# Nanobody variants against a bacterial DUF1456 domain-containing protein

Target, a bacterial DUF1456 domain-containing protein: MTNNDILRSLRYTFDFSDDEMISIFGLGTLEISRTEVSDWLKKDDDPESKPIYDKDLAAFLNGLIIKNRGKKEGEQPLPEKSLNNNTIFRKLKIAMNMKDEDILDTLDLIGFRFGKHELSALFRKPEQSQYRPCKDQVLRNFLRGLQEKYRPAGGS

Starting nanobody (numbered sequentially, as is the target): QVQLVESGGALVQPGGSLRLSCAASGRTSSIYVIRWYRQAPGKEREWVALISLSIDQITYEDSVKGRFTISRDDARNTVYLQMNSLKPEDTAVYYCAALARRGSSFVRYWGQGTQVTVSS

In silico complex, binder last:
């Protein structure tokens, strides 16, 4: 699952326009043109498609947190230079203001059973013994569950 | 706005079978997921099985796979849990729960539970 897949999934889930996407990137401290957003949203088989790299996706996710949760007092975090599924999942959890129980419910919307302890292990620090890497299937199903939960009018 | 009523709990011998019903009323078209939970005395409530009505997907907890089966009767707004090859460790109060859409969010509803006792 690519960073472009994640960006397209989030655009679809929340029905963001290109202007809204630009604004979210800007909240995450990345100023971007309409052309750059359009190229990142193109399907993989489009010859004009451009890869979105981890740092730029992290800026979008930070912007989504600010959009949904408001800007915190003090210094804003810089985007990570490298992302993994655990960090992406954590940023989405924060952006959607979800408790672990809310995440399990979201996965239930698409019939994907996930354990409470398995979920908490995804959010531990990597150096901790209980840490578990988040598999692509888990993040993919969570994004699908978000679509079922948040996709507006006519969607389910 | 959604009410759930479980029924079918009984005393049964090991190896026996029961069918539980989860009858929904109210705004039943808003229900996306029906879940079954059980709670033995002194234990935490545990998930048993679910059906996603929106995508018609069923999932079971490992200890009940092959023994328990969910089915649905949309005309009666009822989800069933067929429990076969019952064991003493299946003894619990069984609850159904619904995840129902309310505007842009989801709300959880619980039934009152039905007692299942597996004992000789």
């Amino acid at each position: 699952m690519t960073n472009n897949d994640i960006l397209r999934s989030l655009r679809y889930t929340f029905d963001f326009s290109d202007d809204e996407m630009i604004s979210i990137f800007g909240l995450g401290t990345l100023e971007i043109s309409r052309t750059e957003v359009s190229d990142w949203l193109k399907k993989d088989d489009d010859p004009e498609s451009k890869p979105i790299y981890d740092k730029d996706l992290a800026a979008f996710l930070n912007g989504l947190i600010i959009k949904n949760r408001g800007k915190k007092e003090g210094e804003q975090p810089l985007p990570e230079k490298s992302l993994n599924n655990n960090t992406i999942f954590r940023k989405l959890k924060i952006a959607m203001n979800m408790k672990d129980e809310d995440i399990l419910d979201t996965l239930d919307l698409i019939g994907f059973r996930f354990g409470k302890h398995e979920l908490s292990a995804l959010f531990r620090k990597p150096e901790q013994s209980q840490y578990r890497p988040c598999k692509d299937q888990v993040l993919r199903n969570f994004l699908r569950g978000l679509q079922e939960k948040y996709r507006p009018a006519g969607g389910s | 706005q959604v009410q759930l009523v479980e029924s079918g709990g009984a005393l049964v011998q090991p190896g026996g079978s029961l069918r539980l019903s989860c009858a929904a009323s109210g705004r039943t078209s808003s229900i996306y997921v029906i879940r079954w939970y059980r709670q033995a005395p002194g234990k935490e409530r545990e998930w048993v099985a679910l059906i996603s009505l929106s995508i018609d997907q069923i999932t079971y907890e490992d200890s009940v796979k092959g023994r328990f089966t969910i089915s649905r009767d949309d005309a009666r707004n009822t989800v069933y849990l067929q429990m076969n090859s019952l064991k003493p460790e299946d003894t619990a109060v069984y609850y159904c729960a619904a995840l129902a859409r309310r505007g842009s969010s989801f709300v959880r509803y619980w039934g009152q539970g039905t007692q299942v006792t597996v004992s000789s």

Every structure and binding effect described here was computed rather than measured.

Round 1. R101->L changed a binder CDR3 arginine that had hydrogen-bonded to the backbone of target E148. Once it was introduced, the predicted interaction strengthened greatly, and the edit was kept. The leucine lay against target K149, and binder F106 gained contacts with target D102, D105 and T106. An uncharged side chain probably suited the lysine's hydrocarbon stem better than a second positive charge did.

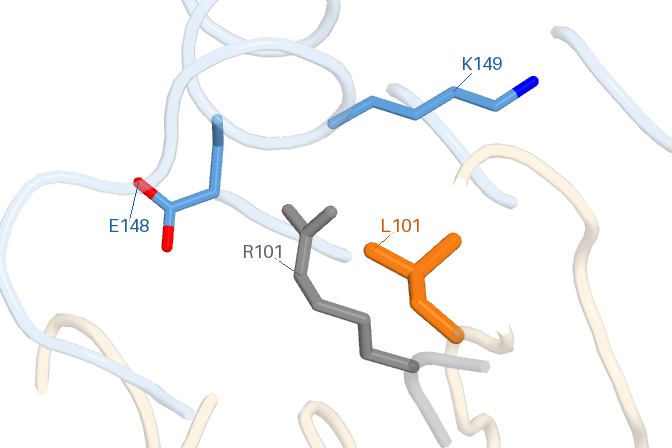
R101->L beside target E148 and K149, with the old side chain gray, the new one orange and target residues blue. The close-ups each come from a single predicted structure, whose polar contacts are dashed; the text goes by what most predictions agree on, which may be fewer bonds.

Round 2. S52->Y replaced a binder CDR2 serine that had hydrogen-bonded to the backbone of target L109. With it introduced, predicted affinity fell sharply, and serine stayed. No reliable bound structure emerged, but a bulky ring probably could not fit so close to the target's main chain.

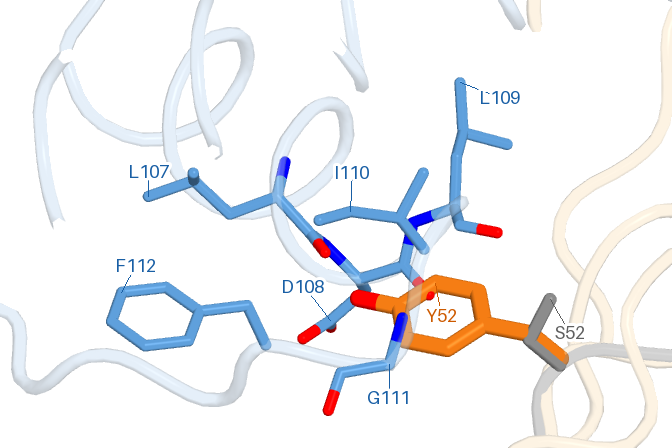
S52->Y overlaid on the earlier design's pose, with target L107 through F112.

Round 3. S54->N + Q57->K altered the binder's CDR2, where S54 had hydrogen-bonded to target E148 and Q57 had rested on target G111. The pair was predicted to benefit binding and was carried forward. Both new residues kept those contacts, while binder S52 traded its hydrogen bond to the backbone of target L109 for bonds to the backbones of D108 and G111. The lysine may have complemented this acidic site, though neither edit was tested alone.

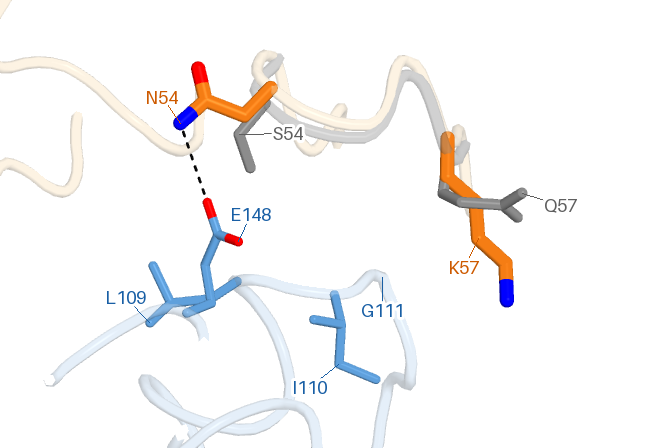
S54->N + Q57->K with target L109, I110, G111 and E148.

Round 4. K57->Q + L101->E changed binder residues that had touched target G111 and K149, respectively. Once both were in place, the modelled interaction weakened greatly, and neither was kept. The complex could not be placed with confidence. Earlier designs had accommodated Q57, so a glutamate near target E148 was the likelier cause, although the edits were not separated.

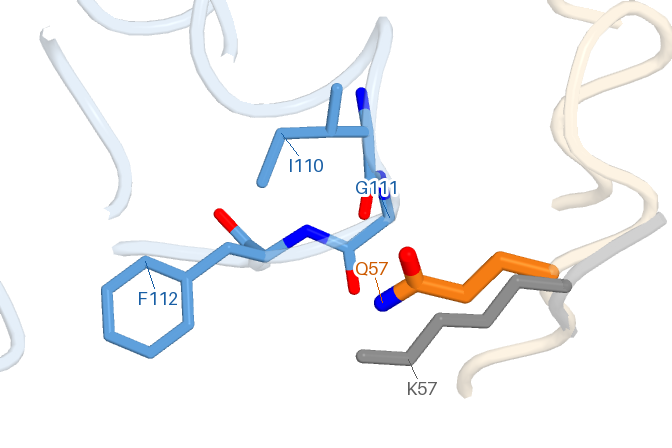
K57->Q overlaid on the earlier design's pose, with target I110, G111 and F112.

Round 5. L50->Y replaced a binder CDR2 leucine that had leaned on target D108. With tyrosine there, computed affinity dropped far below that of the best design so far, and the edit was discarded. The binding geometry was uncertain; the larger ring may have crowded the target's helix.

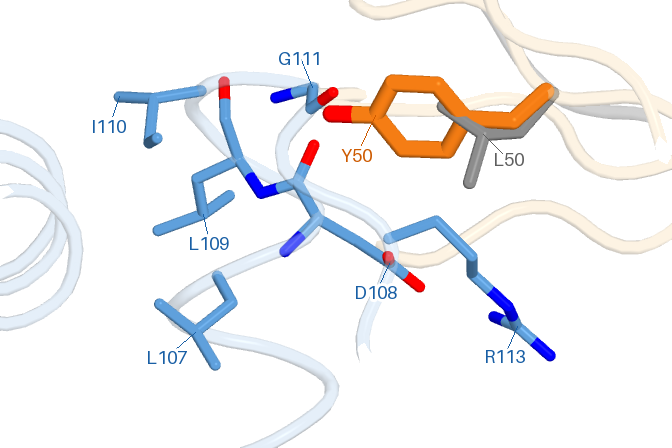
L50->Y superimposed on the earlier design's pose, with target L107 through G111 and R113.

Round 6. T59->L changed a binder CDR2 threonine that had hydrogen-bonded to the backbone of target G111. The edit was predicted to be highly detrimental to binding and was set aside. There was no dependable pose to inspect, but leucine lacks a hydroxyl and presumably could not maintain that bond.

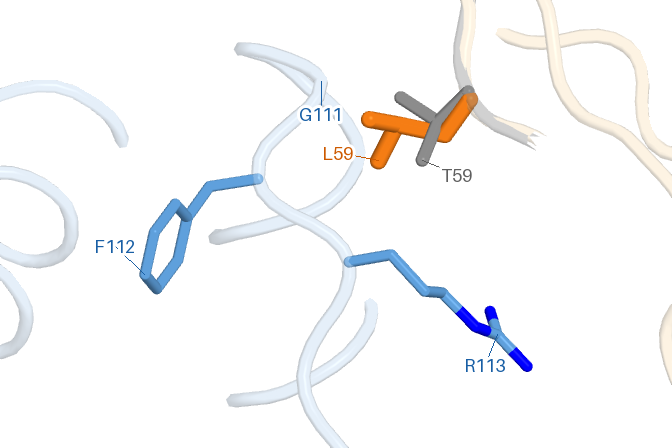
T59->L overlaid on the earlier design's pose, with target G111, F112 and R113.

Round 7. Y32->P + L99->G altered the binder's CDR1 and CDR3, where Y32 had touched target L109 and L99 had touched target D105. Once they were introduced, the predicted interaction became much weaker, and both were dropped. No trustworthy complex resulted. Proline restricts a backbone and glycine loosens it, so either could have reshaped its loop as well as removing contact surface.

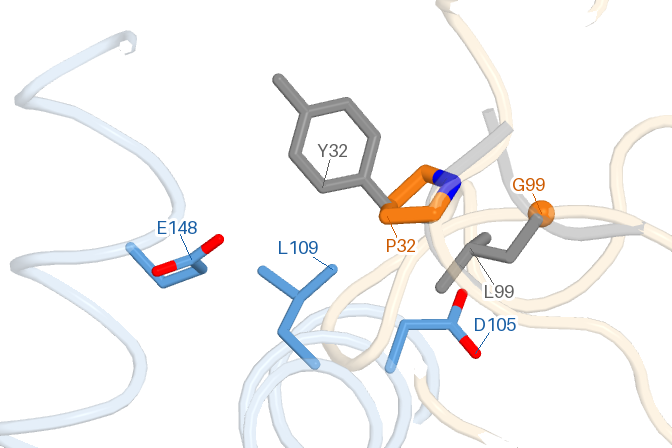
Y32->P + L99->G superimposed on the earlier design's pose, with target D105, L109 and E148.

Round 8. F106->L replaced a binder CDR3 ring that had spanned target D102, D105, T106, L109 and K149. With leucine introduced, expected affinity fell steeply, so phenylalanine remained. The bound arrangement was unresolved, but the smaller side chain probably covered less of this broad patch.

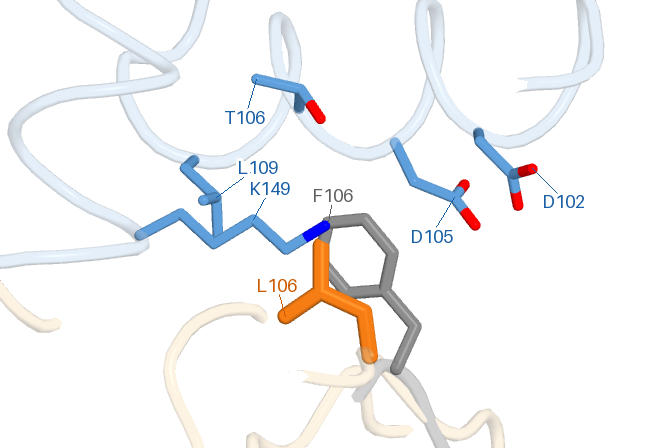
F106->L with target D102, D105, T106, L109 and K149.

Round 9. Y32->R changed the binder CDR1 tyrosine that had rested against target L109. Applied to the best design so far, it was predicted to be beneficial for binding and was retained. The arginine also lay against L109, so the contacts did not explain the gain. Longer-range attraction to acidic target residues such as E148 was one possibility.

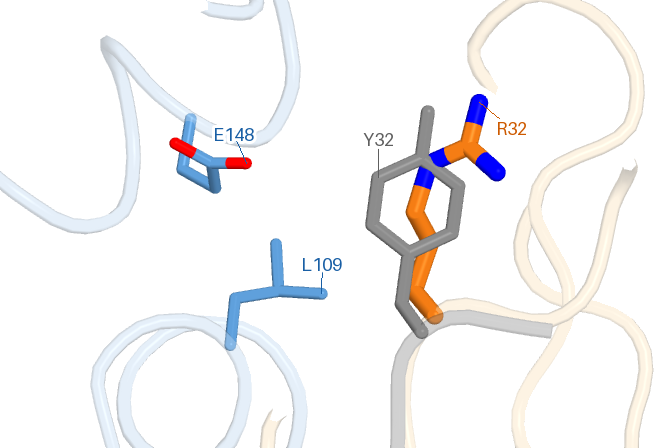
Y32->R with target L109 and E148.

Round 10. V33->F replaced a binder CDR1 valine that had nestled against target D108 and L109. Once it was introduced, the computed interaction weakened severely, and valine was kept. The variant had no convincing pose, perhaps because a space suited to valine could not take a phenyl ring.

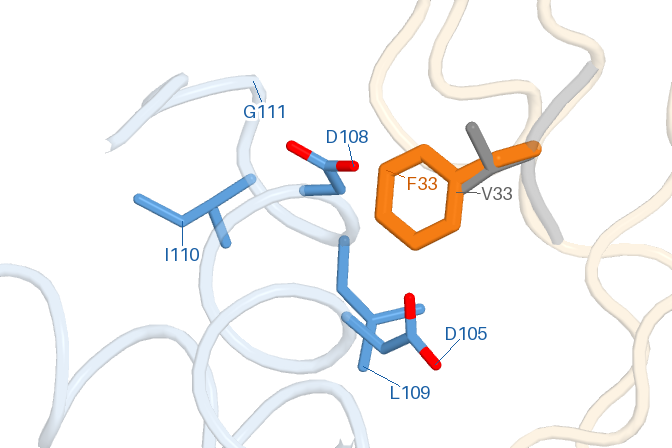
V33->F overlaid on the earlier design's pose, with target D105 and D108 through G111.

Round 11. F106->L was made again, now in the binder carrying R32, where the ring had still touched target D102, D105, T106, L109 and K149. With the edit introduced, predicted affinity fell, and it was not adopted. Leucine reached D105, L109 and K149 but missed D102 and T106. Target K149 also lost its contact with binder L101 and its backbone hydrogen bond with binder S104, suggesting that the ring helped seat the surrounding loop.

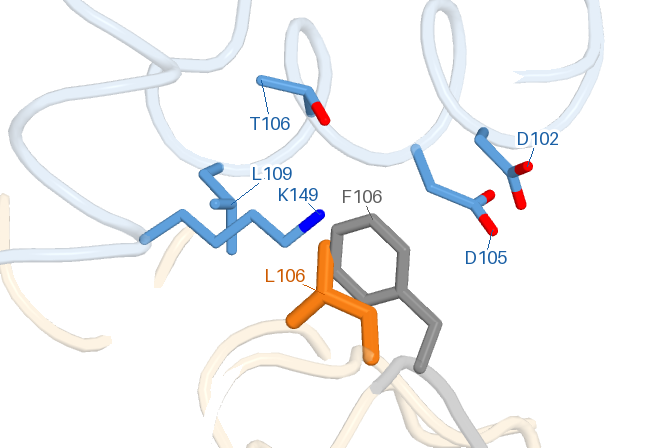
F106->L among target D102, D105, T106, L109 and K149.

Round 12. R35->H + S52->W changed the binder's CDR1 and CDR2. R35 had formed salt bridges with target D105 and D108 while lying near the like-charged target R113, and S52 had hydrogen-bonded to the target backbone at D108 and G111. Together the edits were predicted to be very harmful to binding, and neither was retained. The resulting structure was unreliable. The shorter, mostly neutral histidine may have given up the bridges, the tryptophan may have clashed, or both.

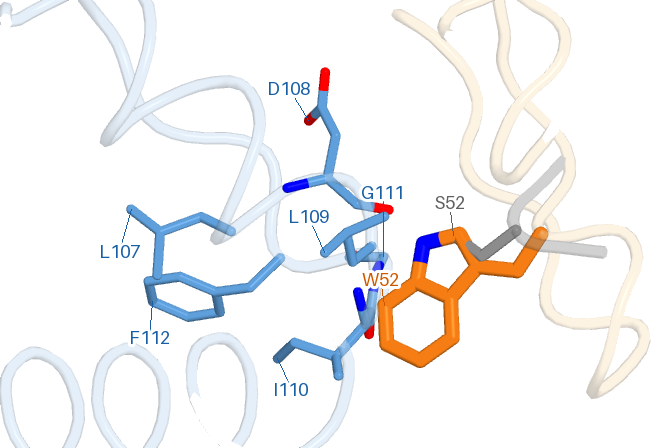
S52->W superimposed on the earlier design's pose, with target L107 through F112.

Round 13. T59->L + F106->L replaced the binder threonine bonded to the backbone of target G111 and the ring covering target D102, D105, T106, L109 and K149. Once both were introduced, the modelled interaction weakened greatly, and the pair was discarded. Binder L59 touched target G111 and R113 without the hydrogen bond, although binder K57 gained one to the G111 backbone. L106 again missed target D102 and T106, and binder L101 left target K149. The loss exceeded that in round 11, implying an added cost from T59->L.

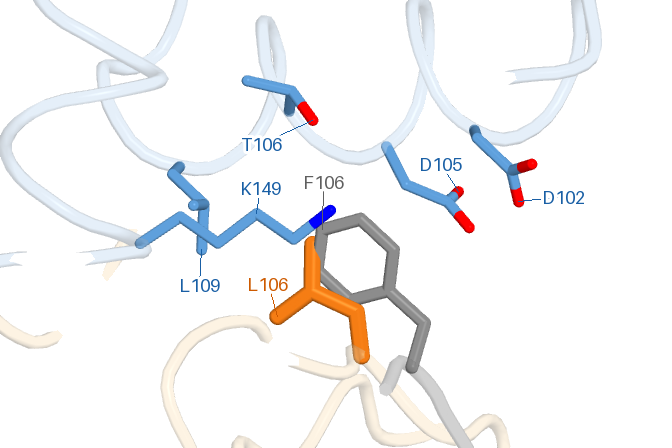
F106->L beside target D102, D105, T106, L109 and K149.

Round 14. S52->D + R108->S changed the binder serine bonded to the backbones of target D108 and G111, and a CDR3 arginine that had formed salt bridges with target E101, D102 and D105. With both introduced, computed affinity fell sharply, leaving the best design so far unchanged. No pose could be trusted. Each edit made the binder more negative opposite an acidic surface, so either might have contributed.

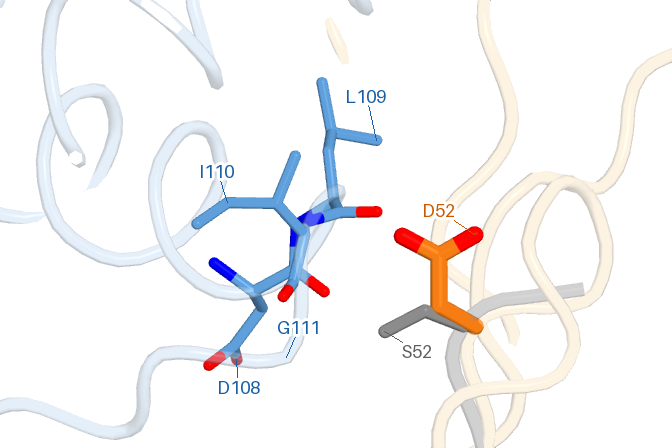
S52->D overlaid on the earlier design's pose, with target D108 through G111.

Round 15. V33->N replaced the binder valine lying against target D108 and L109. It was predicted to be strongly detrimental to binding and was dropped. The contacts could not be assigned reliably. Together with round 10, the result suggested that this position needed a side chain both small and nonpolar.

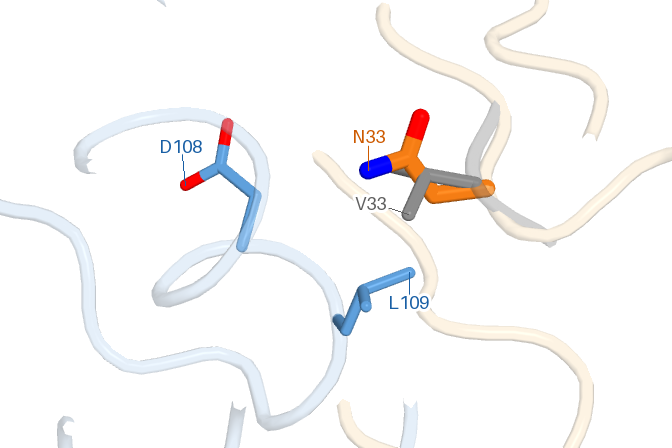
V33->N superimposed on the earlier design's pose, with target D108 and L109.

Round 16. L99->R changed the binder CDR3 leucine that had rested on target D105. Once it was introduced, the predicted interaction became far weaker, and leucine stayed. The arginine formed salt bridges with target D105 and D108, but the binder shifted: its R35 lost the bridge to D105, and its R32 moved from target L109 to E148 and K149. The new charge appeared to compete with R35 for the same partners.

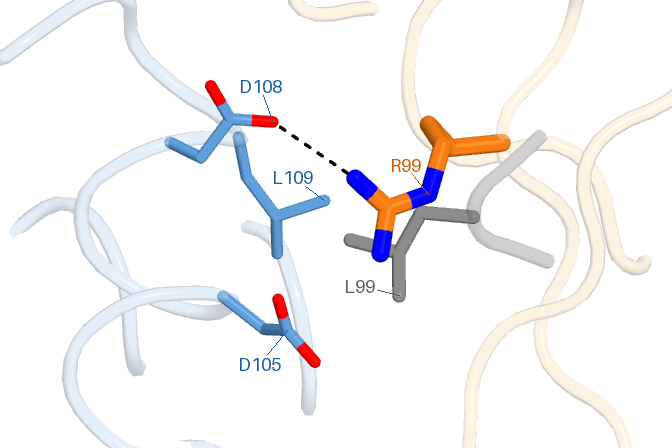
L99->R with target D105, D108 and L109.

Round 17. F106->D + R108->N altered the binder's CDR3, where F106 had covered target D102, D105, T106, L109 and K149, and R108 had paired with target E101, D102 and D105. With the pair introduced, expected affinity dropped steeply, and neither edit was kept. The binding mode was uncertain. Losing the ring, losing the positive charge and placing a carboxylate among acids were all plausible causes.

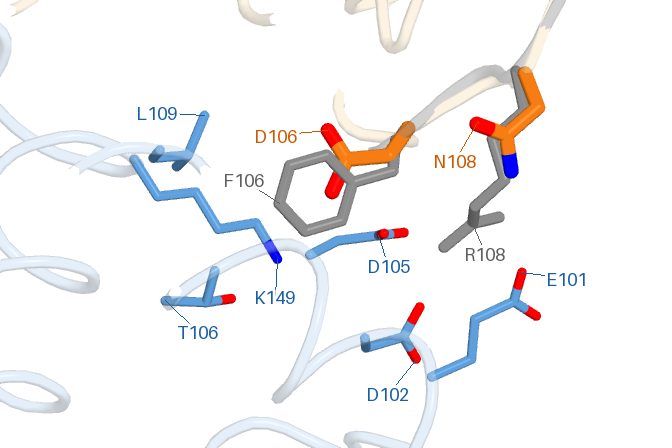
F106->D + R108->N overlaid on the earlier design's pose, with target E101, D102, D105, T106, L109 and K149.

Round 18. S104->N replaced a binder CDR3 serine that had touched target Y150 and hydrogen-bonded through its own backbone to target K149. The edit was predicted to be roughly neutral for binding and was not carried forward. Asparagine preserved both contacts, probably because a main-chain bond depends little on the side chain.

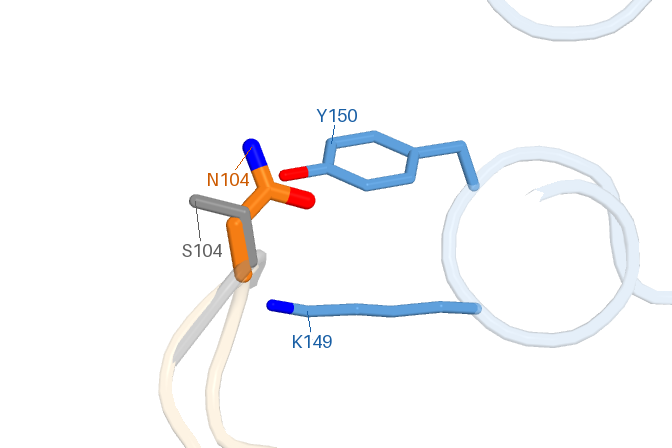
S104->N with target K149 and Y150.

The best design overall came from round 9. It carried Y32->R + S54->N + Q57->K + R101->L, had a confidently modelled interface, and was predicted to bind far better than the starting nanobody.

Final sequence: QVQLVESGGALVQPGGSLRLSCAASGRTSSIRVIRWYRQAPGKEREWVALISLNIDKITYEDSVKGRFTISRDDARNTVYLQMNSLKPEDTAVYYCAALALRGSSFVRYWGQGTQVTVSS

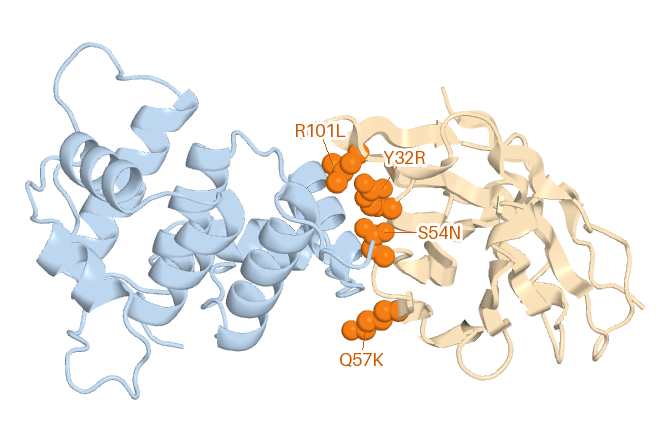
The whole final complex, with the target pale blue, the binder pale orange and the side chains that differ from the start as orange spheres.

Against the target's acidic helix, the predictions favored well-placed positive charge: binder R35 opposite target D105 and D108, and binder R108 opposite target E101, D102 and D105. Both arginines were only ever edited alongside another residue, so their individual importance remained an inference. Arginine was also preferred to tyrosine at binder position 32, and N54 and K57 were favored as a pair.

Around those charges, the predictions favored closely fitted nonpolar side chains on the binder. These were a compact valine at 33 against target D108 and L109, leucines at 50 and 99 along the same helix, a leucine at 101 beside target K149, and a phenylalanine at 106 reaching from the acidic helix to K149. The target backbone at D108 and G111 was best met by the small hydroxyl-bearing binder residues S52 and T59, while binder position 104 accepted either serine or asparagine.

The predictions disfavored aromatic bulk at binder positions 33, 50 and 52, a polar residue at 33, loss of the hydroxyl at 59 and a smaller side chain at 106. Every paired edit that added an acidic residue also fared much worse. Even on this acidic surface, extra positive charge was best avoided at binder position 99, where it appeared to displace an existing salt bridge.